# A nanobody against a Deinococcus DUF4258 protein

The surface this nanobody covers brings together two helices, a strand and nearby loops of its target, a DUF4258 domain-containing protein from Deinococcus. Acidic and aromatic side chains lie close together there. All structures and binding effects described here are inferred by computation, not observed in experiments.

The target sequence, possibly one domain of the protein: MNAAFDFTTEAVLDWEIEQIHRALDQGQLLFSRHALNELFNDALTEDEALDAISFYDHVSKDFPNNEQGRAAGINFEQTVERGTLRVKVGWRGNYLVITSMIL

The starting nanobody, our first running best: QVQLQESGGGLVQAGSSLRLACAATGSTSSIKIIGWYRQAPGKQRGMVAIINSFGRTKYADSVKGRFTISRDNAKNTVYLQMNSLKPEDTATYYCHAETYDTGSRSSSGERYWGQGTQVTVSS

Here is the predicted structure of the unmutated complex.
């Protein structure tokens, strides 16, 4: 069963990253409507989001019910010329989805 | 604990091709990203082409369509095929690797550079 991340540990596990990278490589990583709006608002391309996931500097988890109220998922951060791009991937049903992008 | 050794540089005329190789030794299974940067005199070192552990590539705009990065996992070697060379490609080319942090893929570990190989393109 591969439709969830392991929220019993703070560490982002190798299989979680591999699962996301495999979906990316197979063209199966979707964008939510919210993430597409963020692309438009920040003048970002889909390729820039995929690059952050591929060439990240740092990954971290947002847990369910975290104190900050952020949706659960795995954040990929990449320092780029315009600043730090943070791209979140989460499960939506049986699909891995880019759910937010913040620059 | 990664060592990088470049080869394949030289002096060529514009329009020629060269193929650079970067042999990686040591803890090569820990390499997250490997590729090529270049630095011309008076310029900052800049990314040319990089490849990650599952094969996704990224190129500088100035080399797209002319340069191709590839990886031979059996030899732990990364290649840069440089076609249609221009005088503007003249630079020292450095192999660069970034590793995972030991025991975690959450953060980057260390960065490693090769000694560099000179590419000179005359008009």
């Amino acid at each position: 069963m591969n439709a969830a991340f392991d929220f019993t540990t703070e560490a982002v596990l190798d299989w979680e990253i591999e699962q996301i990278h495999r979906a990316l490589d197979q063209g199966q990583l979707l964008f939510s409507r919210h993430a597409l709006n963020e692309l438009f608002n920040d003048a970002l391309t889909e390729d820039e989001a995929l690059d952050a996931i591929s060439f990240y500097d740092h990954v971290s988890k947002d847990f369910p019910n975290n104190e900050q109220g952020r949706a659960a998922g795995i954040n990929f951060e990449q320092t780029v010329e315009r600043g730090t791009l943070r791209v979140k991937v989460g499960w939506r049903g049986n699909y891995l989805v880019i759910t937010s992008m913040i620059l | 604990q990664v060592q990088l050794q470049e080869s394949g540089g030289g002096l060529v005329q514009a329009g020629s091709s060269l193929r650079l190789a970067c042999a990686a030794t040591g803890s090569t299974s820990s390499i997250k990203i490997i590729g090529w940067y270049r630095q011309a005199p008076g310029k900052q070192r800049g990314m040319v082409a990089i490849i990650n552990s599952f094969g996704r590539t990224k190129y500088a705009d100035s080399v797209k369509g002319r340069f191709t990065i590839s990886r031979d996992n059996a030899k732990n070697t990364v290649y840069l095929q440089m076609n249609s060379l221009k005088p503007e490609d003249t630079a020292t080319y450095y192999c660069h690797a970034e590793t995972y942090d030991t025991g975690s893929r959450s953060s980057s570990g260390e960065r490693y550079w090769g000694q560099g190989t000179q590419v000179t393109v005359s008009s």

Residues are numbered sequentially along each chain, not by an antibody scheme. CDR1, CDR2 and CDR3 are the binder's three variable loops.

## CDR1 and the target's aromatic loop

After mutating lysine 32 to arginine, isoleucine 33 to proline, phenylalanine 54 to leucine and serine 106 to proline, how does the binder compare with the running best? It is predicted to bind far worse, and cannot be placed reliably. The original residues touch the target's Tyr56, Phe55, first helix and strand, respectively. With all three loops altered, no single mutation can take the blame.

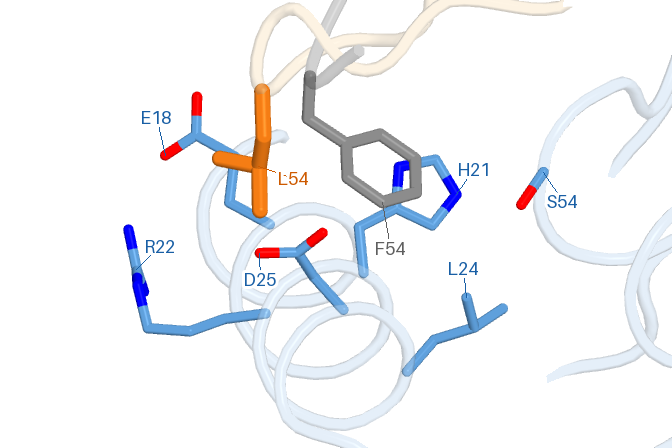
Binder phenylalanine 54 to leucine near target His21 and Asp25, with the old side chain gray, the new one orange and target residues blue. Each close-up shows one of several predicted models, with close polar atoms joined by dashes; only those that persist from model to model count as bonds in the text.

Would you agree that lysine 32 to tyrosine with isoleucine 33 to glutamate makes a better binder? The prediction disagrees: it is far worse, with no dependable pose. Binder Lys32 normally hydrogen-bonds to the backbone of target Tyr56, while binder Ile33 rests on target Phe55. A carboxylate may suit that ring poorly, though the mutations are not separated.

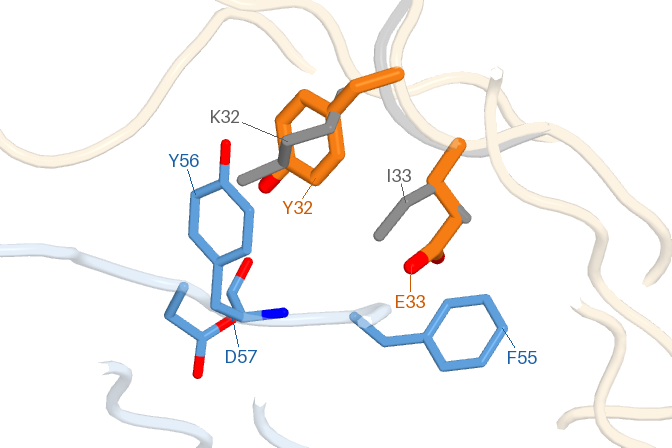
Binder lysine 32 to tyrosine and isoleucine 33 to glutamate, laid onto the earlier pose beside target Phe55, Tyr56 and Asp57.

## CDR3 and the edge of the strand

Does the variant with tyrosine 100 to phenylalanine and glycine 109 to alanine gain or lose affinity? It is predicted to gain. Binder Tyr100 only grazes target Tyr56, whereas phenylalanine packs against both Tyr56 and Asp57. Binder Ala109 pairs backbone to backbone with target Asp57, where glycine has no steady contact.

Elsewhere, binder Ser107 and Ser108 gain hydrogen bonds to target Val59 and His58, respectively, and binder Lys32 leaves target Tyr56 for a salt bridge with Asp14. CDR3 seems better seated along the strand, and both mutations join the running best.

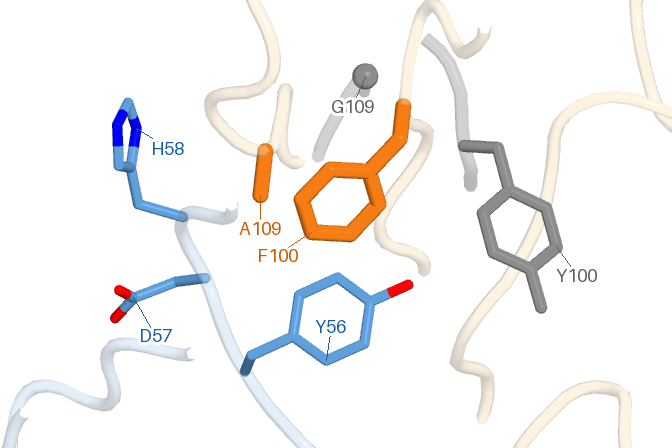
Binder tyrosine 100 to phenylalanine and glycine 109 to alanine beside target Tyr56, Asp57 and His58.

What comes of lysine 58 to leucine, phenylalanine 100 to valine, serine 104 to threonine and arginine 111 to glycine? A large predicted reduction in binding, with the pose left uncertain. Binder Lys58 and Arg111 supply salt bridges to target Asp51 and Asp57, which leucine and glycine cannot make. Losing these along with the binder's Phe100 ring plausibly matters more than changing its peripheral Ser104.

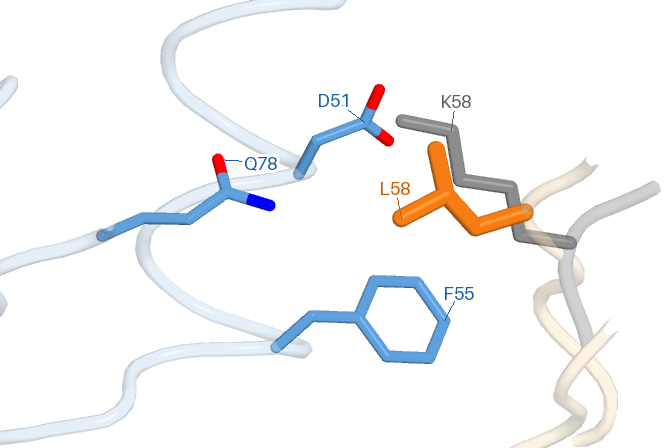
Binder lysine 58 to leucine near target Asp51, Phe55 and Gln78.

## CDR2 and the surroundings of target Phe55

Following isoleucine 51 to proline, how does binding compare with the running best? It is predicted to be far worse, and no convincing complex emerges. Binder Ile51 hardly reaches target Phe55, so contacts explain little. Proline lacks a backbone NH and may distort the strand leading into CDR2.

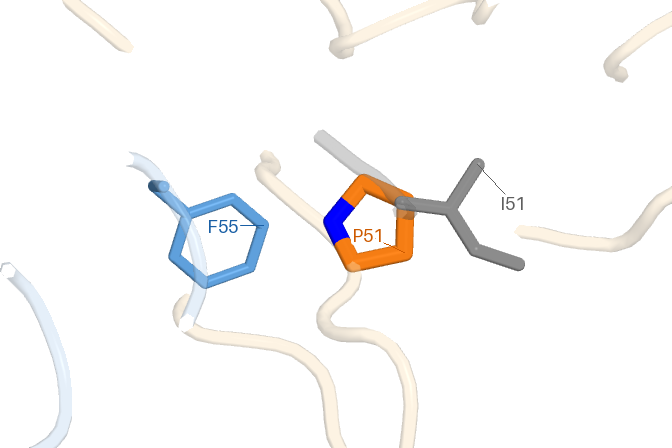
Binder isoleucine 51 to proline, laid onto the earlier pose near target Phe55.

Someone claims that phenylalanine 54 to arginine with glycine 103 to tyrosine improves the binder; do you agree? The modelled result is far worse, with no settled placement. Binder Phe54 lies against target Glu18, His21 and Arg22, where another arginine could be repelled. Binder Gly103 only brushes target Ala11, but replacing it may restrict the bend of CDR3.

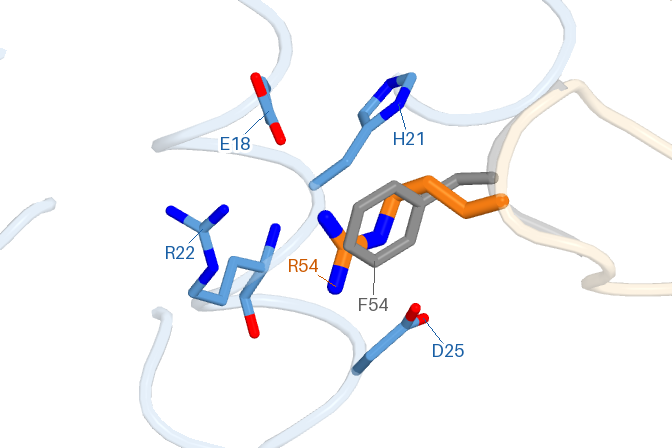
Binder phenylalanine 54 to arginine, laid onto the earlier pose near target Glu18, His21, Arg22 and Asp25.

Is affinity gained or lost with arginine 56 to valine and serine 108 to alanine? Much is predicted to be lost, and the pose becomes unreliable. Binder Arg56 lies against target Leu24 and Phe55 and hydrogen-bonds to Ser54, while binder Ser108 bonds to target His58. Neither replacement has a polar side chain, which may explain the loss.

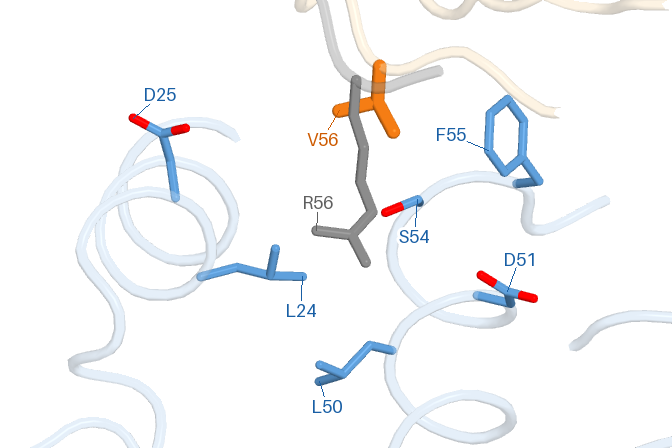
Binder arginine 56 to valine among target Leu24, Asp51, Ser54 and Phe55.

What is the outcome of isoleucine 33 to tyrosine, isoleucine 51 to leucine, glutamate 98 to leucine and phenylalanine 100 to arginine? A steep computed decline, without a trustworthy pose. Binder Ile51 and Glu98 make little contact, but its Ile33 and Phe100 cover target Phe55 and Tyr56. Added bulk and charge may disrupt that packing.

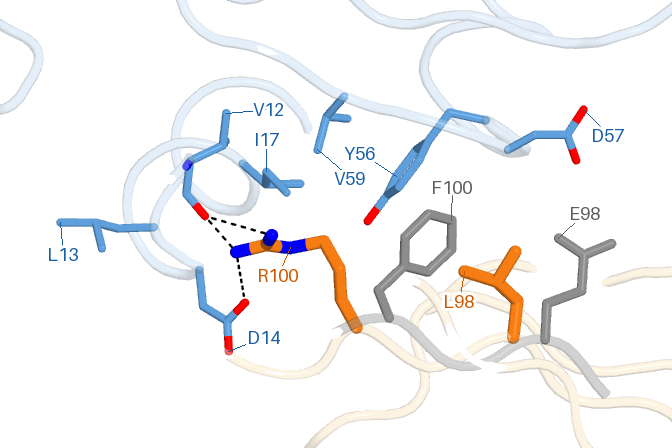
Binder phenylalanine 100 to arginine and glutamate 98 to leucine near target Asp14, Tyr56 and Asp57.

How does asparagine 52 to tyrosine compare with the running best? It is predicted to bind far worse, with no clear docking position. Binder Asn52 hydrogen-bonds to the backbone of target Ser54 and sits against Phe55. Since this mutation comes alone, we can infer that the small amide fits where a large ring probably cannot.

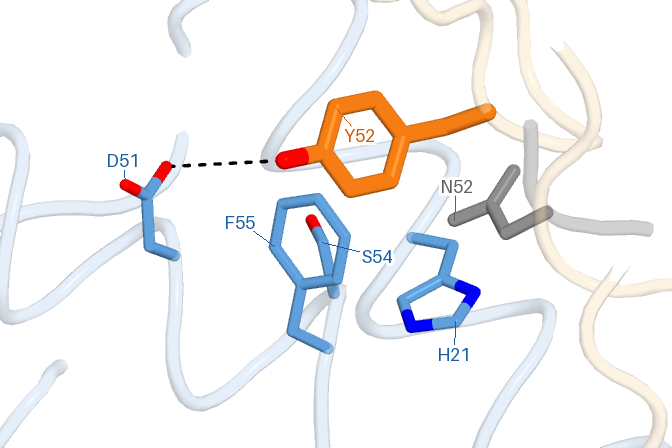
Binder asparagine 52 to tyrosine near target His21, Asp51, Ser54 and Phe55.

Would you accept that isoleucine 33 to serine with phenylalanine 100 to aspartate binds better? The prediction is far worse, again without a credible complex. Both mutations remove nonpolar surface that covers target Phe55 and Tyr56. The new aspartate may also be repelled by target Asp57.

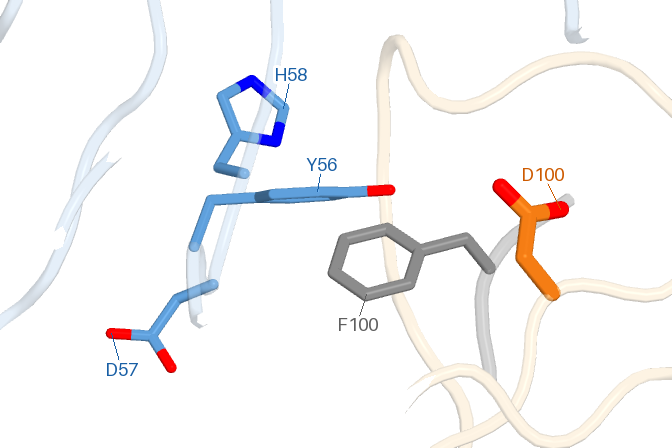
Binder phenylalanine 100 to aspartate beside target Tyr56, Asp57 and His58.

## CDR3 from target Asp57 to Val12

Does glutamate 98 to lysine gain or lose affinity? It makes a large predicted gain. The binder's glutamate scarcely touches target Tyr56 and Asp57. Lysine forms a salt bridge with Asp57 and hydrogen-bonds to the target backbone at Phe55 and Tyr56. Its positive tip appears to suit this cluster of oxygens, which would repel a carboxylate. Binder Ser104 also gains a backbone bond with target Val12, and this variant becomes the running best.

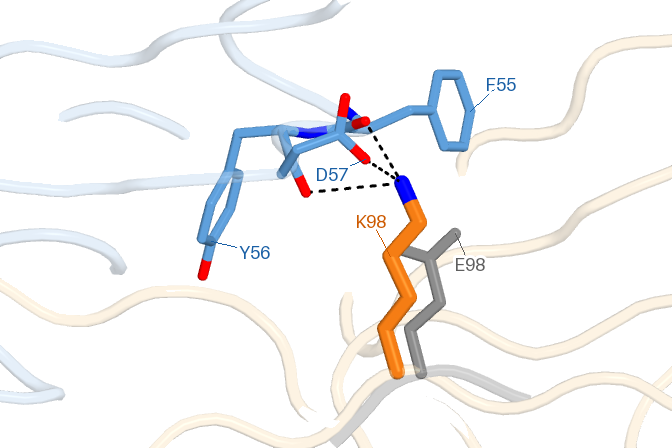
Binder glutamate 98 to lysine beside target Phe55, Tyr56 and Asp57.

What happens with lysine 98 to isoleucine, phenylalanine 100 to isoleucine, aspartate 101 to arginine and serine 108 to proline? Predicted binding falls sharply. Binder Ile98 loses the lysine's salt bridge and hydrogen bonds, and its Pro108 loses the bond to target His58. Binder Ile100 still packs, and position 101 remains out of steady contact. Backbone bonds to target Val12 and Lys61 also vanish, suggesting that lost polar anchors loosen CDR3.

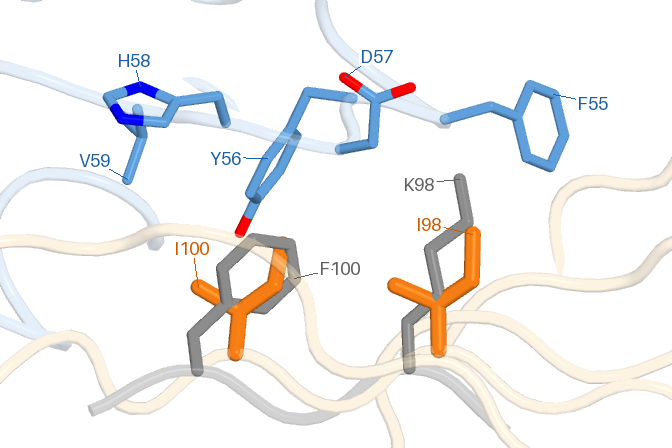
Binder phenylalanine 100 to isoleucine and lysine 98 to isoleucine near target Phe55, Tyr56, Asp57 and His58.

After serine 104 to tyrosine, where does the binder stand against the running best? It is predicted to bind comparably. Either residue bonds to target Val12 through the backbone, so the side chain seems to matter little. Binder Ser106 trades a hydrogen bond to target His58 for packing on Ser60. The running best keeps its serine.

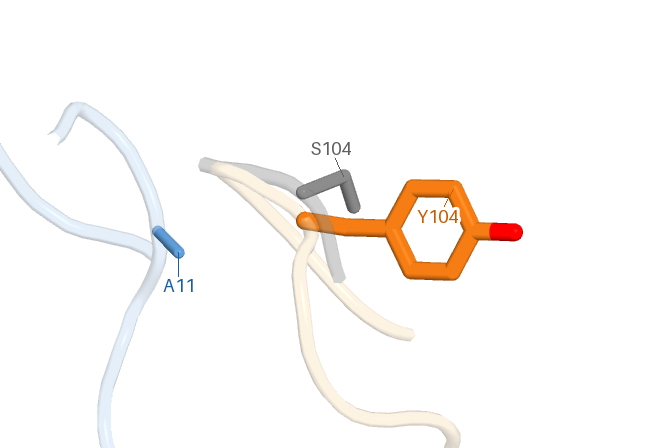
Binder serine 104 to tyrosine near target Ala11.

Do you agree that combining phenylalanine 54 to isoleucine, serine 104 to tyrosine, serine 107 to valine and arginine 111 to histidine makes a better binder? The prediction agrees, and all four are carried into the running best. Binder Ile54 packs on target His21 and Asp25, where phenylalanine meets Glu18 and His21. Binder Tyr104 and Val107 preserve their backbone bonds, and valine's preference for strands may help.

Binder His111 actually gives up the salt bridge to target Asp57, so the contacts do not fully explain the gain. The tyrosine makes little difference alone, and the other mutations are not isolated.

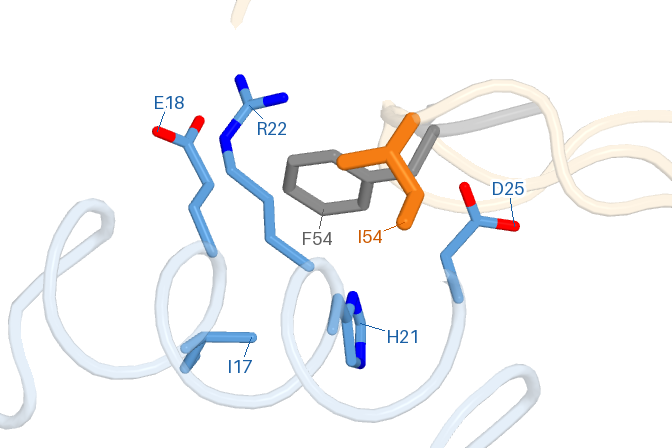
Binder phenylalanine 54 to isoleucine near target Glu18, His21, Arg22 and Asp25.

## CDR1 and its neighbours across the interface

Is affinity gained or lost with isoleucine 33 to leucine, arginine 56 to phenylalanine, phenylalanine 100 to methionine and valine 107 to phenylalanine? A large loss is predicted, and the binder has no reliable position. Phenylalanine cannot reproduce binder Arg56's hydrogen bond to target Ser54. The other mutations stay nonpolar but change shape beside the target's aromatic loop and strand, so poor fit may contribute.

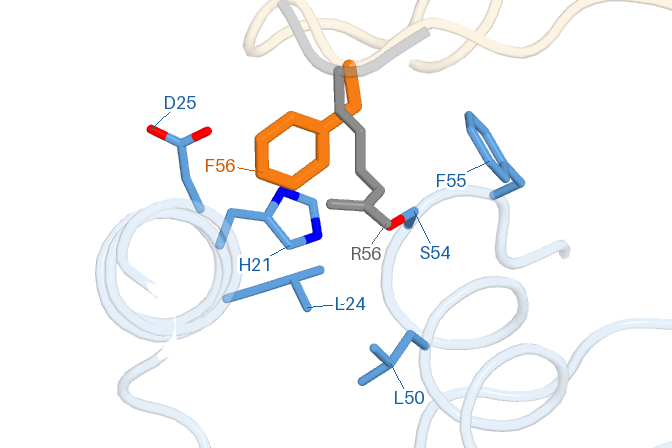
Binder arginine 56 to phenylalanine among target His21, Leu24, Ser54 and Phe55.

What is the binding outcome of isoleucine 33 to proline alone? A predicted reduction. The binder's isoleucine covers target Phe55 and Tyr56, but proline reaches only Phe55. Binder Asn52 also loses its bond to target Ser54, and a new salt bridge from binder Arg56 to target Asp51 apparently fails to compensate. The milder loss suggests that this proline alone does not explain the first variant.

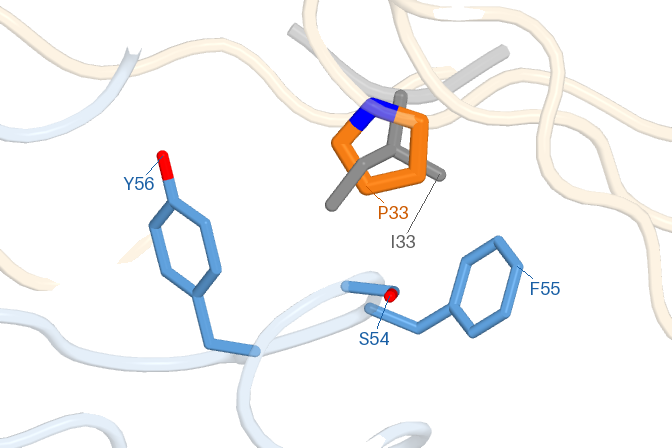
Binder isoleucine 33 to proline beside target Ser54, Phe55 and Tyr56.

Following lysine 32 to phenylalanine and tyrosine 104 to phenylalanine, how does the binder compare? It is predicted to bind far worse. Binder Phe32 loses the salt bridge to target Asp14, and its neighbour Ile33 slips off target Tyr56. Binder Phe104 keeps the backbone bond to target Val12, making position 32 the likelier cause, though it is not tested alone.

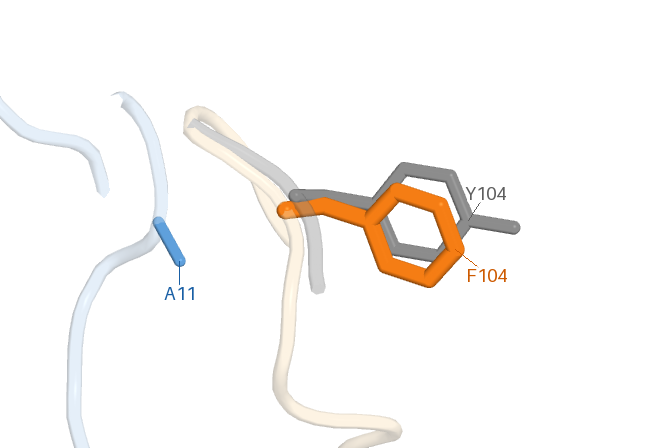
Binder tyrosine 104 to phenylalanine near target Ala11.

## The whole interface

The overall best carries Ile54, Lys98, Phe100, Tyr104, Val107, Ala109 and His111 in place of the starting residues. It is predicted to bind far better than the starting nanobody, with a confidently modelled interface.

Its sequence: QVQLQESGGGLVQAGSSLRLACAATGSTSSIKIIGWYRQAPGKQRGMVAIINSIGRTKYADSVKGRFTISRDNAKNTVYLQMNSLKPEDTATYYCHAKTFDTGYRSVSAEHYWGQGTQVTVSS

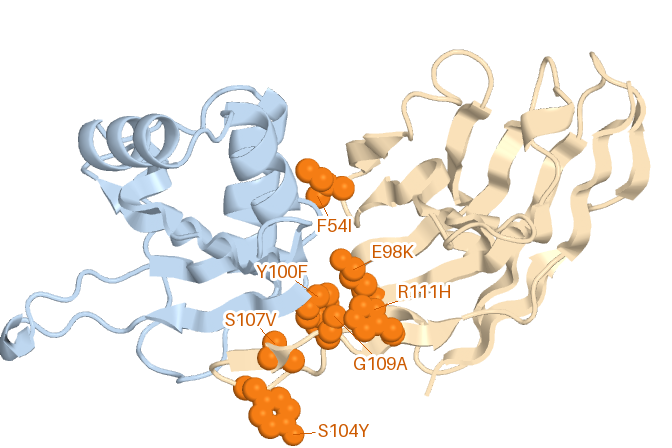
The final complex, with the target pale blue, the binder pale orange and side chains that differ from the start as orange spheres.

So what does this target want? The predictions favor positive charge facing its aspartates. The clearest case is binder Lys98 at target Asp57, supported by binder Lys32 at target Asp14 and binder Lys58 at target Asp51. Not every salt bridge seems necessary, since the best design does without binder Arg111.

Over target Phe55 and Tyr56, they favor well-fitted nonpolar side chains, namely binder Ile33, Ile50 and Phe100. Binder Asn52 and Arg56 supply hydrogen bonds to target Ser54, while binder Ile54 rests on the first helix. CDR3 pairs its backbone with the target strand through Arg105, Val107 and Ala109, and its Ser106 and Ser108 offer hydroxyls to target His58. Binder position 104 appears to tolerate small or large side chains.

The predictions argue against an acid at binder position 98, a bulky ring at 52, and proline at 33 or 51. Less certainly, because the mutations come in groups, they also discourage charge at binder positions 33 and 100 and nonpolar replacements for its Lys32, Arg56, Lys58, Lys98 and Ser108.